Biochemist: The site on this HTH luxR-type domain-containing protein from Comamonas testosteroni mixes greasy helical surface with charged side chains. How does a nanobody cover the one without stranding the other away from water?

The target is: MLRERFKSLTPREFEALRYYVRGGSLAEIAERLNRSIKTVGSQKMTAMRKLEAKSNQELMAFCLNSGMFHQ

The starting nanobody is: EVQLLESGGGLVQPGGSLRLSCAASGRPFGQDLTGWFRQAPGKGREFVATITGDGRNTYYGDSVKGRFTISRDNSKNTAYLQMNSLRAEDTAVYYCAALFLIEDDDDDYSVEVYWGQGTQVTVSS

Predicted starting complex, target first:
Amino acid sequence: MLRERFKSLTPREFEALRYYVRGGSLAEIAERLNRSIKTVGSQKMTAMRKLEAKSNQELMAFCLNSGMFHQ
Amino acid sequence: EVQLLESGGGLVQPGGSLRLSCAASGRPFGQDLTGWFRQAPGKGREFVATITGDGRNTYYGDSVKGRFTISRDNSKNTAYLQMNSLRAEDTAVYYCAALFLIEDDDDDYSVEVYWGQGTQVTVSS
């Protein structure tokens, strides 16, 4: 279920994803969140794996489509 | 509450162009993704395009890449889809969608997506 996969993100992964969908580069996200670029990159990659997105396009499409049934 | 209203659909010949608009009311779009999906009769919903909240990054479905351009104007609370080189297979109802990623109290978060009513695009000679 798409909602369940989305809920599997840790708070830090969710936070990184949120800034990424706003248009932030990994470097900008790292600076804003006071994390290393390596850490933010890992968090984004893990989020993509948990969401089963194989590309940035799939990630963005999934994110846009995934919230239709939130309560 | 957010309401999304699509406009700009219509009938156009193959090779023609249309520009769709999606205006939000009630409150601003938010700072997250905005995008377009489409649904042709008897088919499932297809991803068309999305744009990041600050407008810097765009992503397109493979079937429209190179022909469609998404943009947004946050000062007008409006997103646009410029559709060029239209083909019969682009015929569908086009829906605007807006995503909100909400982070609440102590590791609690939610995802909300709003959809417009759809606007019909028909490509036929």

Structural biologist: That depends on each side chain's shape and charge. All structures and effects on binding here are computed, not measured. Numbering runs sequentially along each chain, without an antibody scheme. Each variant is compared with the baseline, the best design so far.

Biochemist: Binder L33, in CDR1, rests on target V21, M60 and L64. How would L33H fare?

Structural biologist: It is predicted to do worse, and no reliable pose emerges. A polar imidazole probably suits that greasy patch poorly.

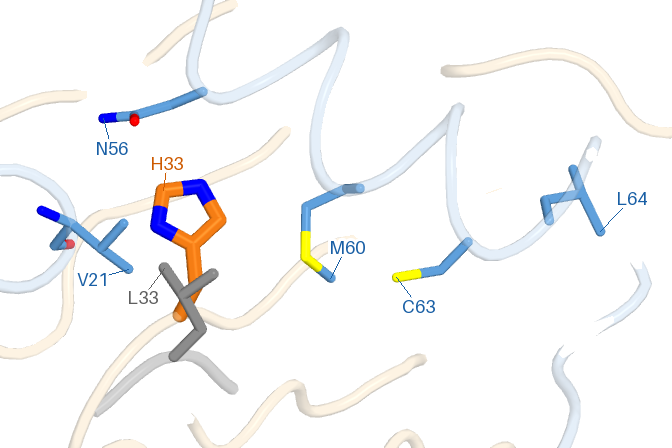
L33H near target V21, M60 and L64, with old side chains gray, new ones orange and target residues blue in all close-ups. These views use one predicted model apiece and draw its polar contacts as dashes; the text goes by what most predictions agree on, which may be fewer bonds.

Biochemist: In CDR3, L99 lies against target C63 and L64. Does L99E do anything to binding?

Structural biologist: It is predicted to weaken it greatly, leaving the pose uncertain. Burying a carboxylate among nonpolar groups would cost hydration with little in return.

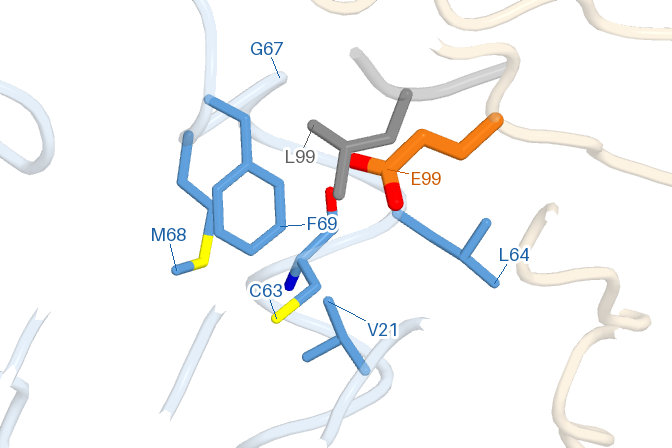
L99E near target C63, L64 and M68.

Biochemist: G35, in CDR1, only grazes target L64. Is G35K enhancing, neutral or detrimental?

Structural biologist: Strongly detrimental in the predictions, with no dependable pose. There may be no room for a long, charged side chain.

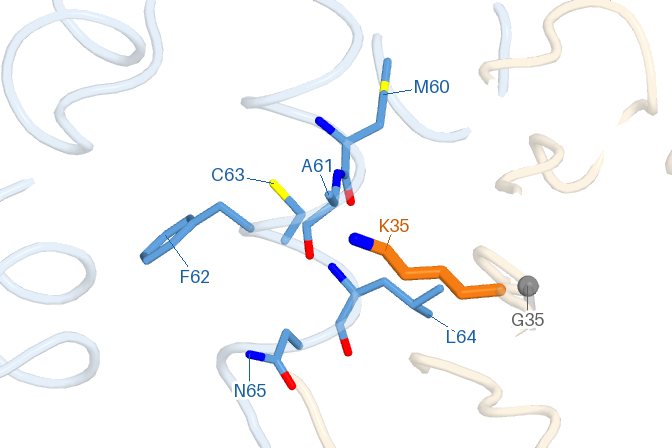
G35K overlaid on the baseline pose, near target M60, C63 and L64.

Biochemist: Back to the leucine on target C63 and L64. Would L99I bind better or worse?

Structural biologist: Neither; predicted binding is about the same, so leucine stays. Isoleucine keeps target C63 and exchanges L64 for M60. The pocket seems to accept either hydrocarbon shape.

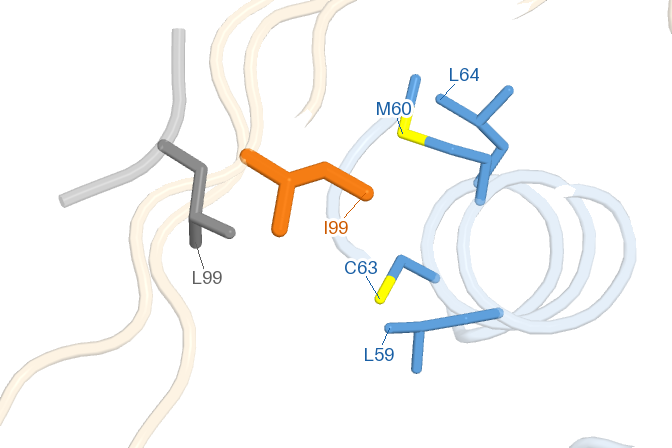
L99I near target M60, C63 and L64.

Biochemist: And G35F, at the glycine skimming target L64: better, worse or a tie?

Structural biologist: Worse, the model says, again without a trustworthy pose. Since both lysine and a nonpolar ring lose here, I suspect limited space.

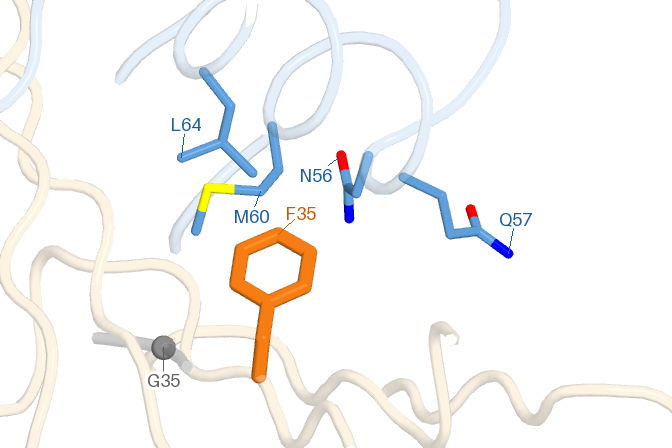
G35F near target M60 and L64.

Biochemist: D107, in CDR3, touches target P11. Does D107A retain less affinity?

Structural biologist: No, it is expected to retain about the same, and is not adopted. Alanine makes no lasting contact, so that touch probably contributes little.

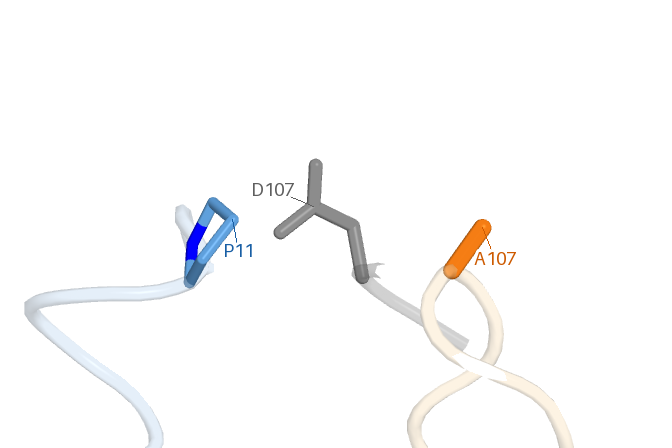
D107A near target P11.

Biochemist: V113, late in CDR3, sits against target G67. How would the binder fare with V113L?

Structural biologist: Better in the predictions, and it becomes the baseline. Leucine reaches target L64 and S66, plausibly covering the helix end more fully. The gain comes despite binder D32 losing its salt bridge to target R22.

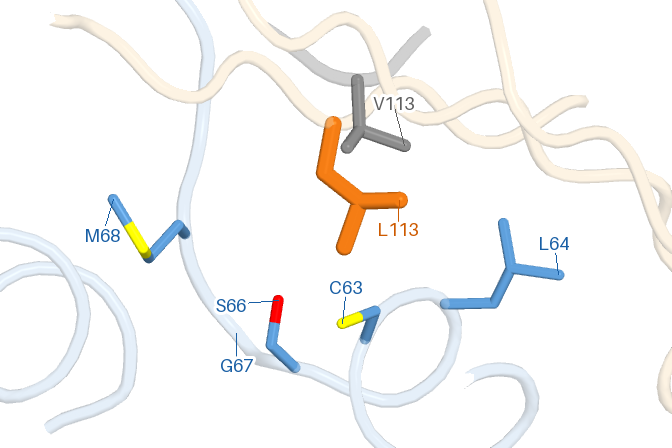
V113L near target L64, S66 and G67.

Biochemist: Take G35D, Y59W and Y109P together. G35 brushes target L64, Y59 in CDR2 covers target N56, Q57 and M60, and Y109 in CDR3 meets target P11 and F14. Does binding change?

Structural biologist: Yes, predicted binding is far weaker, and no convincing pose forms. Aspartate could crowd position 35, tryptophan adds bulk, and proline constrains the loop, but their effects cannot be separated.

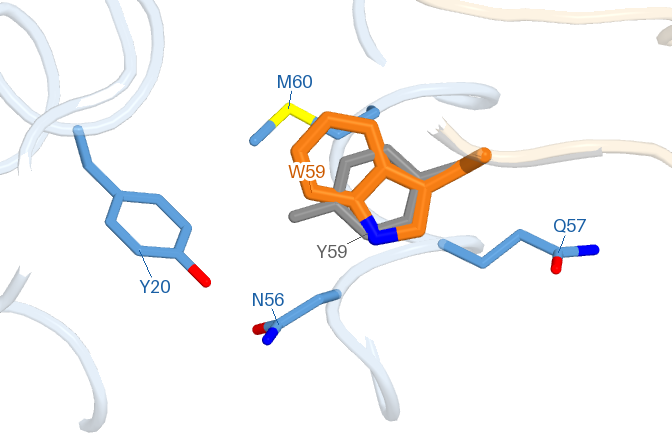
Y59W overlaid on the baseline pose, near target N56, Q57 and M60.

Biochemist: L113 now lies on target L64 and S66. How would you classify L113K?

Structural biologist: As detrimental to predicted affinity. Lysine touches target N65 and S66 but leaves L64, suggesting that the nonpolar contact matters more than length alone.

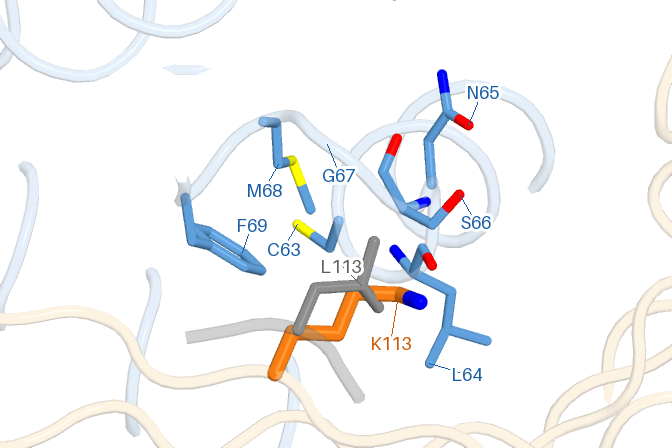
L113K near target L64, N65 and S66.

Biochemist: Consider Y59H, L99I and Y109T. Y59 contacts target N56, Q57 and M60, L99 contacts target C63, and Y109 contacts target P11 and F14. Better or worse?

Structural biologist: Worse, as modelled, and the pose shifts. Histidine holds no steady contact, threonine keeps only target F14, and isoleucine meets target L59, M60 and C63. L99I alone was neutral on an earlier baseline, so I suspect the lost tyrosines, without knowing which.

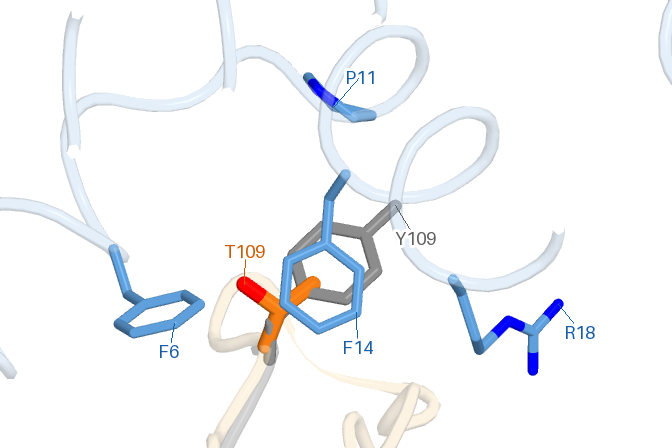
Y109T near target P11 and F14.

Biochemist: What about I102S, E103D and V111D, all in CDR3? I102 hardly reaches target F14 and R18, E103 forms a salt bridge with that arginine, and V111 rests on target F6 and F14. Better, worse or a tie?

Structural biologist: Far better by prediction, so all three enter the baseline. The S102 backbone hydrogen-bonds to target R18, D103 pairs with target R22 and R32, and D111 takes over the salt bridge to R18. Binder L101 also gains a backbone hydrogen bond to target R22. Matching several arginines with carboxylates probably helps, though no single mutation can be credited.

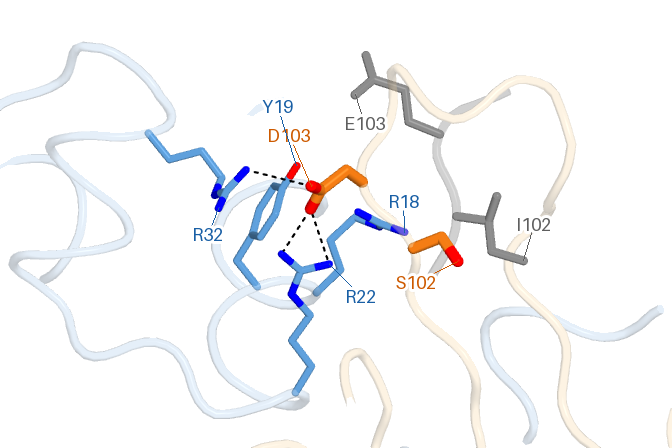
E103D and I102S near target R18, R22 and R32, with the previous binder overlaid on the new pose.

Biochemist: D54, in CDR2, now makes only glancing contact with target R22 and G23. Does D54N retain less affinity?

Structural biologist: No, it is predicted to hold more, and is carried forward. Asparagine hydrogen-bonds to the target G23 backbone, perhaps because its amide can donate to a carbonyl, which a carboxylate cannot. Binder L99 also picks up target G67 and M68.

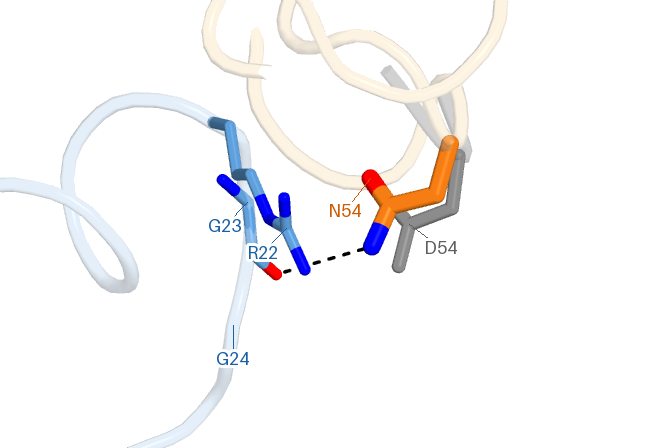
D54N near target R22 and G23.

Biochemist: T50, in CDR2, sits at the fringe of target M60 and L64. How would T50V fare?

Structural biologist: Likely on par, so threonine remains. The similarly sized valine settles against target L64, but that contact brings no evident predicted gain.

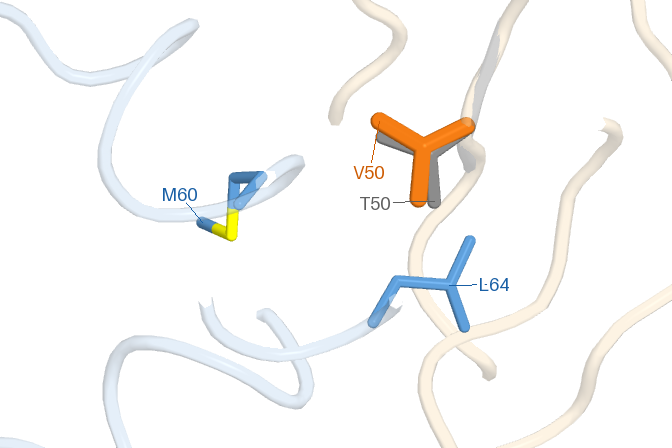
T50V near target M60 and L64.

Biochemist: A97, at the base of CDR3, touches target L64. Does A97W do anything?

Structural biologist: It sharply weakens predicted binding, and the pose becomes unreliable. Where a methyl already reaches the target, an indole probably cannot fit.

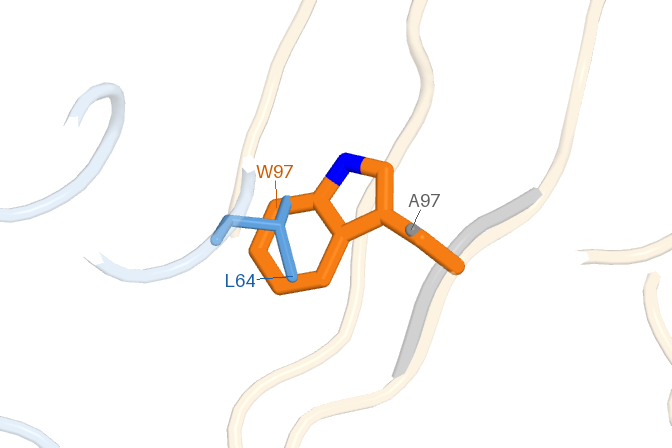
A97W overlaid on the baseline pose, near target L64.

Biochemist: L33 still contacts target V21, M60 and L64. Is L33M enhancing, neutral or detrimental?

Structural biologist: Strongly detrimental, by computation. Methionine keeps all those partners and adds target C63, so its own contacts do not explain the drop. Elsewhere, binder L99 loses target C63 and binder L101 loses its hydrogen bond to target R18. Given the histidine result too, leucine's particular shape may matter.

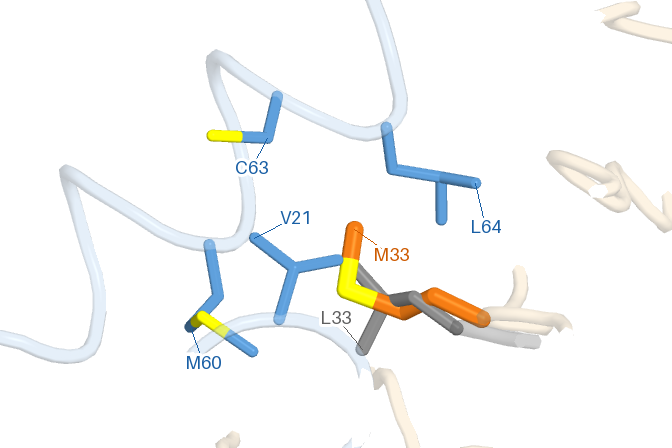
L33M near target V21, M60, C63 and L64.

Biochemist: Q31, in CDR1, leans on target R22. Would Q31P bind better or worse?

Structural biologist: The prediction is worse. Proline has no stable target contact, and the salt bridge to target R22 passes from binder D103 to D32. A stiffer CDR1 may disturb the arrangement around that arginine.

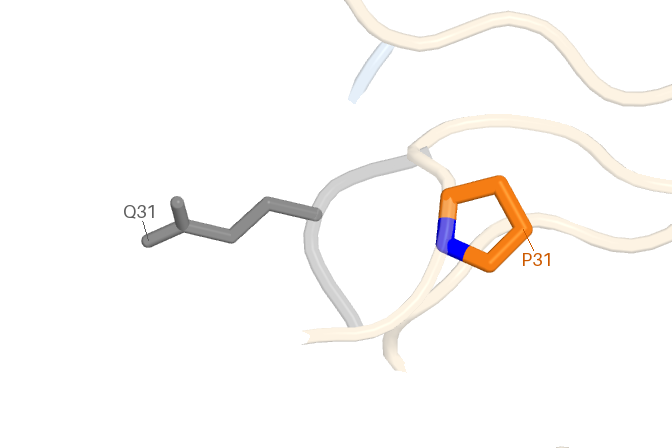
Q31P with the previous binder overlaid on the new pose, and no target residue near enough to draw.

Biochemist: Now N54D, D103E and D111V. N54 hydrogen-bonds to target G23, D103 pairs with target R22 and R32, and D111 with target R18. Better, worse or a tie?

Structural biologist: Far worse in the model, with a shifted pose. D54 returns to target R22 and G23, V111 to target F6 and F14, and E103 lands by target F14 and the like-charged E15. The lost salt bridges are a plausible cause, though the mutations act together. S102 is still present, so it does not sustain the earlier gain by itself.

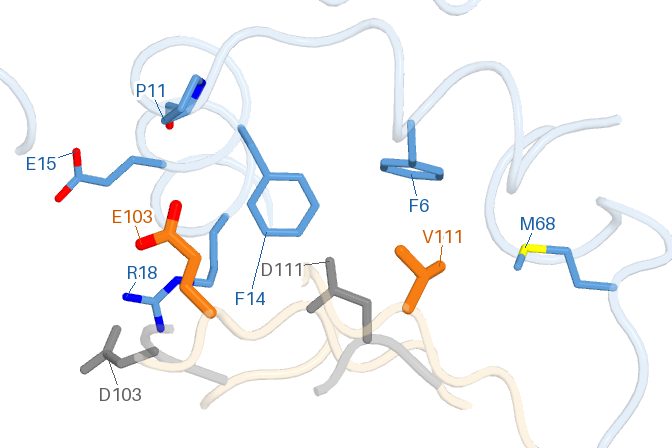
D103E and D111V near target F6, F14, E15 and R18, with the previous binder overlaid on the new pose.

Biochemist: S102 hydrogen-bonds to target R18 through its backbone. Does S102D retain less affinity?

Structural biologist: No, computed affinity is about the same, and serine is kept. Aspartate makes the same backbone bond, which presumably depends little on the side chain.

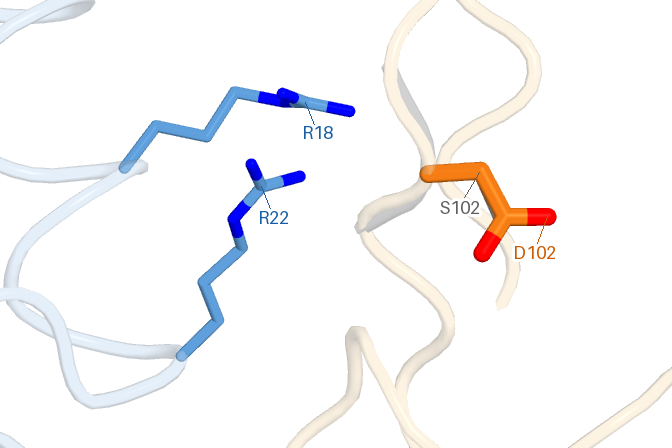
S102D near target R18 and R22.

Biochemist: Which design comes out best overall?

Structural biologist: The one carrying D54N, I102S, E103D, V111D and V113L. It is predicted to bind far better than the start, with a confidently modelled interface.

Its sequence is: EVQLLESGGGLVQPGGSLRLSCAASGRPFGQDLTGWFRQAPGKGREFVATITGNGRNTYYGDSVKGRFTISRDNSKNTAYLQMNSLRAEDTAVYYCAALFLSDDDDDDYSDELYWGQGTQVTVSS

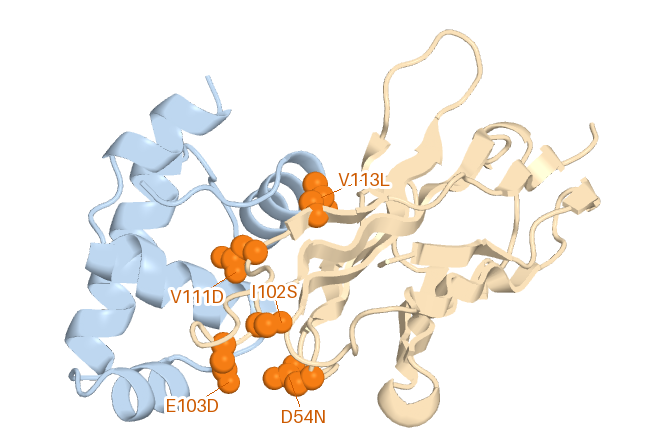
The final complex, with the target pale blue, the binder pale orange and side chains that differ from the start as orange spheres.

Biochemist: So what does this target want from a binder?

Structural biologist: The predictions favor closely fitted hydrocarbon over target V21, M60, C63 and L64. On the binder, that means leucine at 33 and 113, leucine or isoleucine at 99, and little bulk at G35 and A97. Framework F37 and F47 also cover that target helix, and Y59 seems worth keeping, though it was never changed alone.

Beside that patch, they favor acidic partners for target R18, R22 and R32, supplied by binder D103 and D111, which were favored as a group with S102. Backbone hydrogen bonds from binder L101 and S102 accompany those salt bridges, and an amide at 54 suits the target G23 backbone. Binder positions 50, 102 and 107 tolerated the single mutations tried.

They disfavor charge at binder 99 or 113, large side chains at 35 or 97, proline at 31, and histidine or even methionine at 33. An added contact does not by itself mean better predicted binding.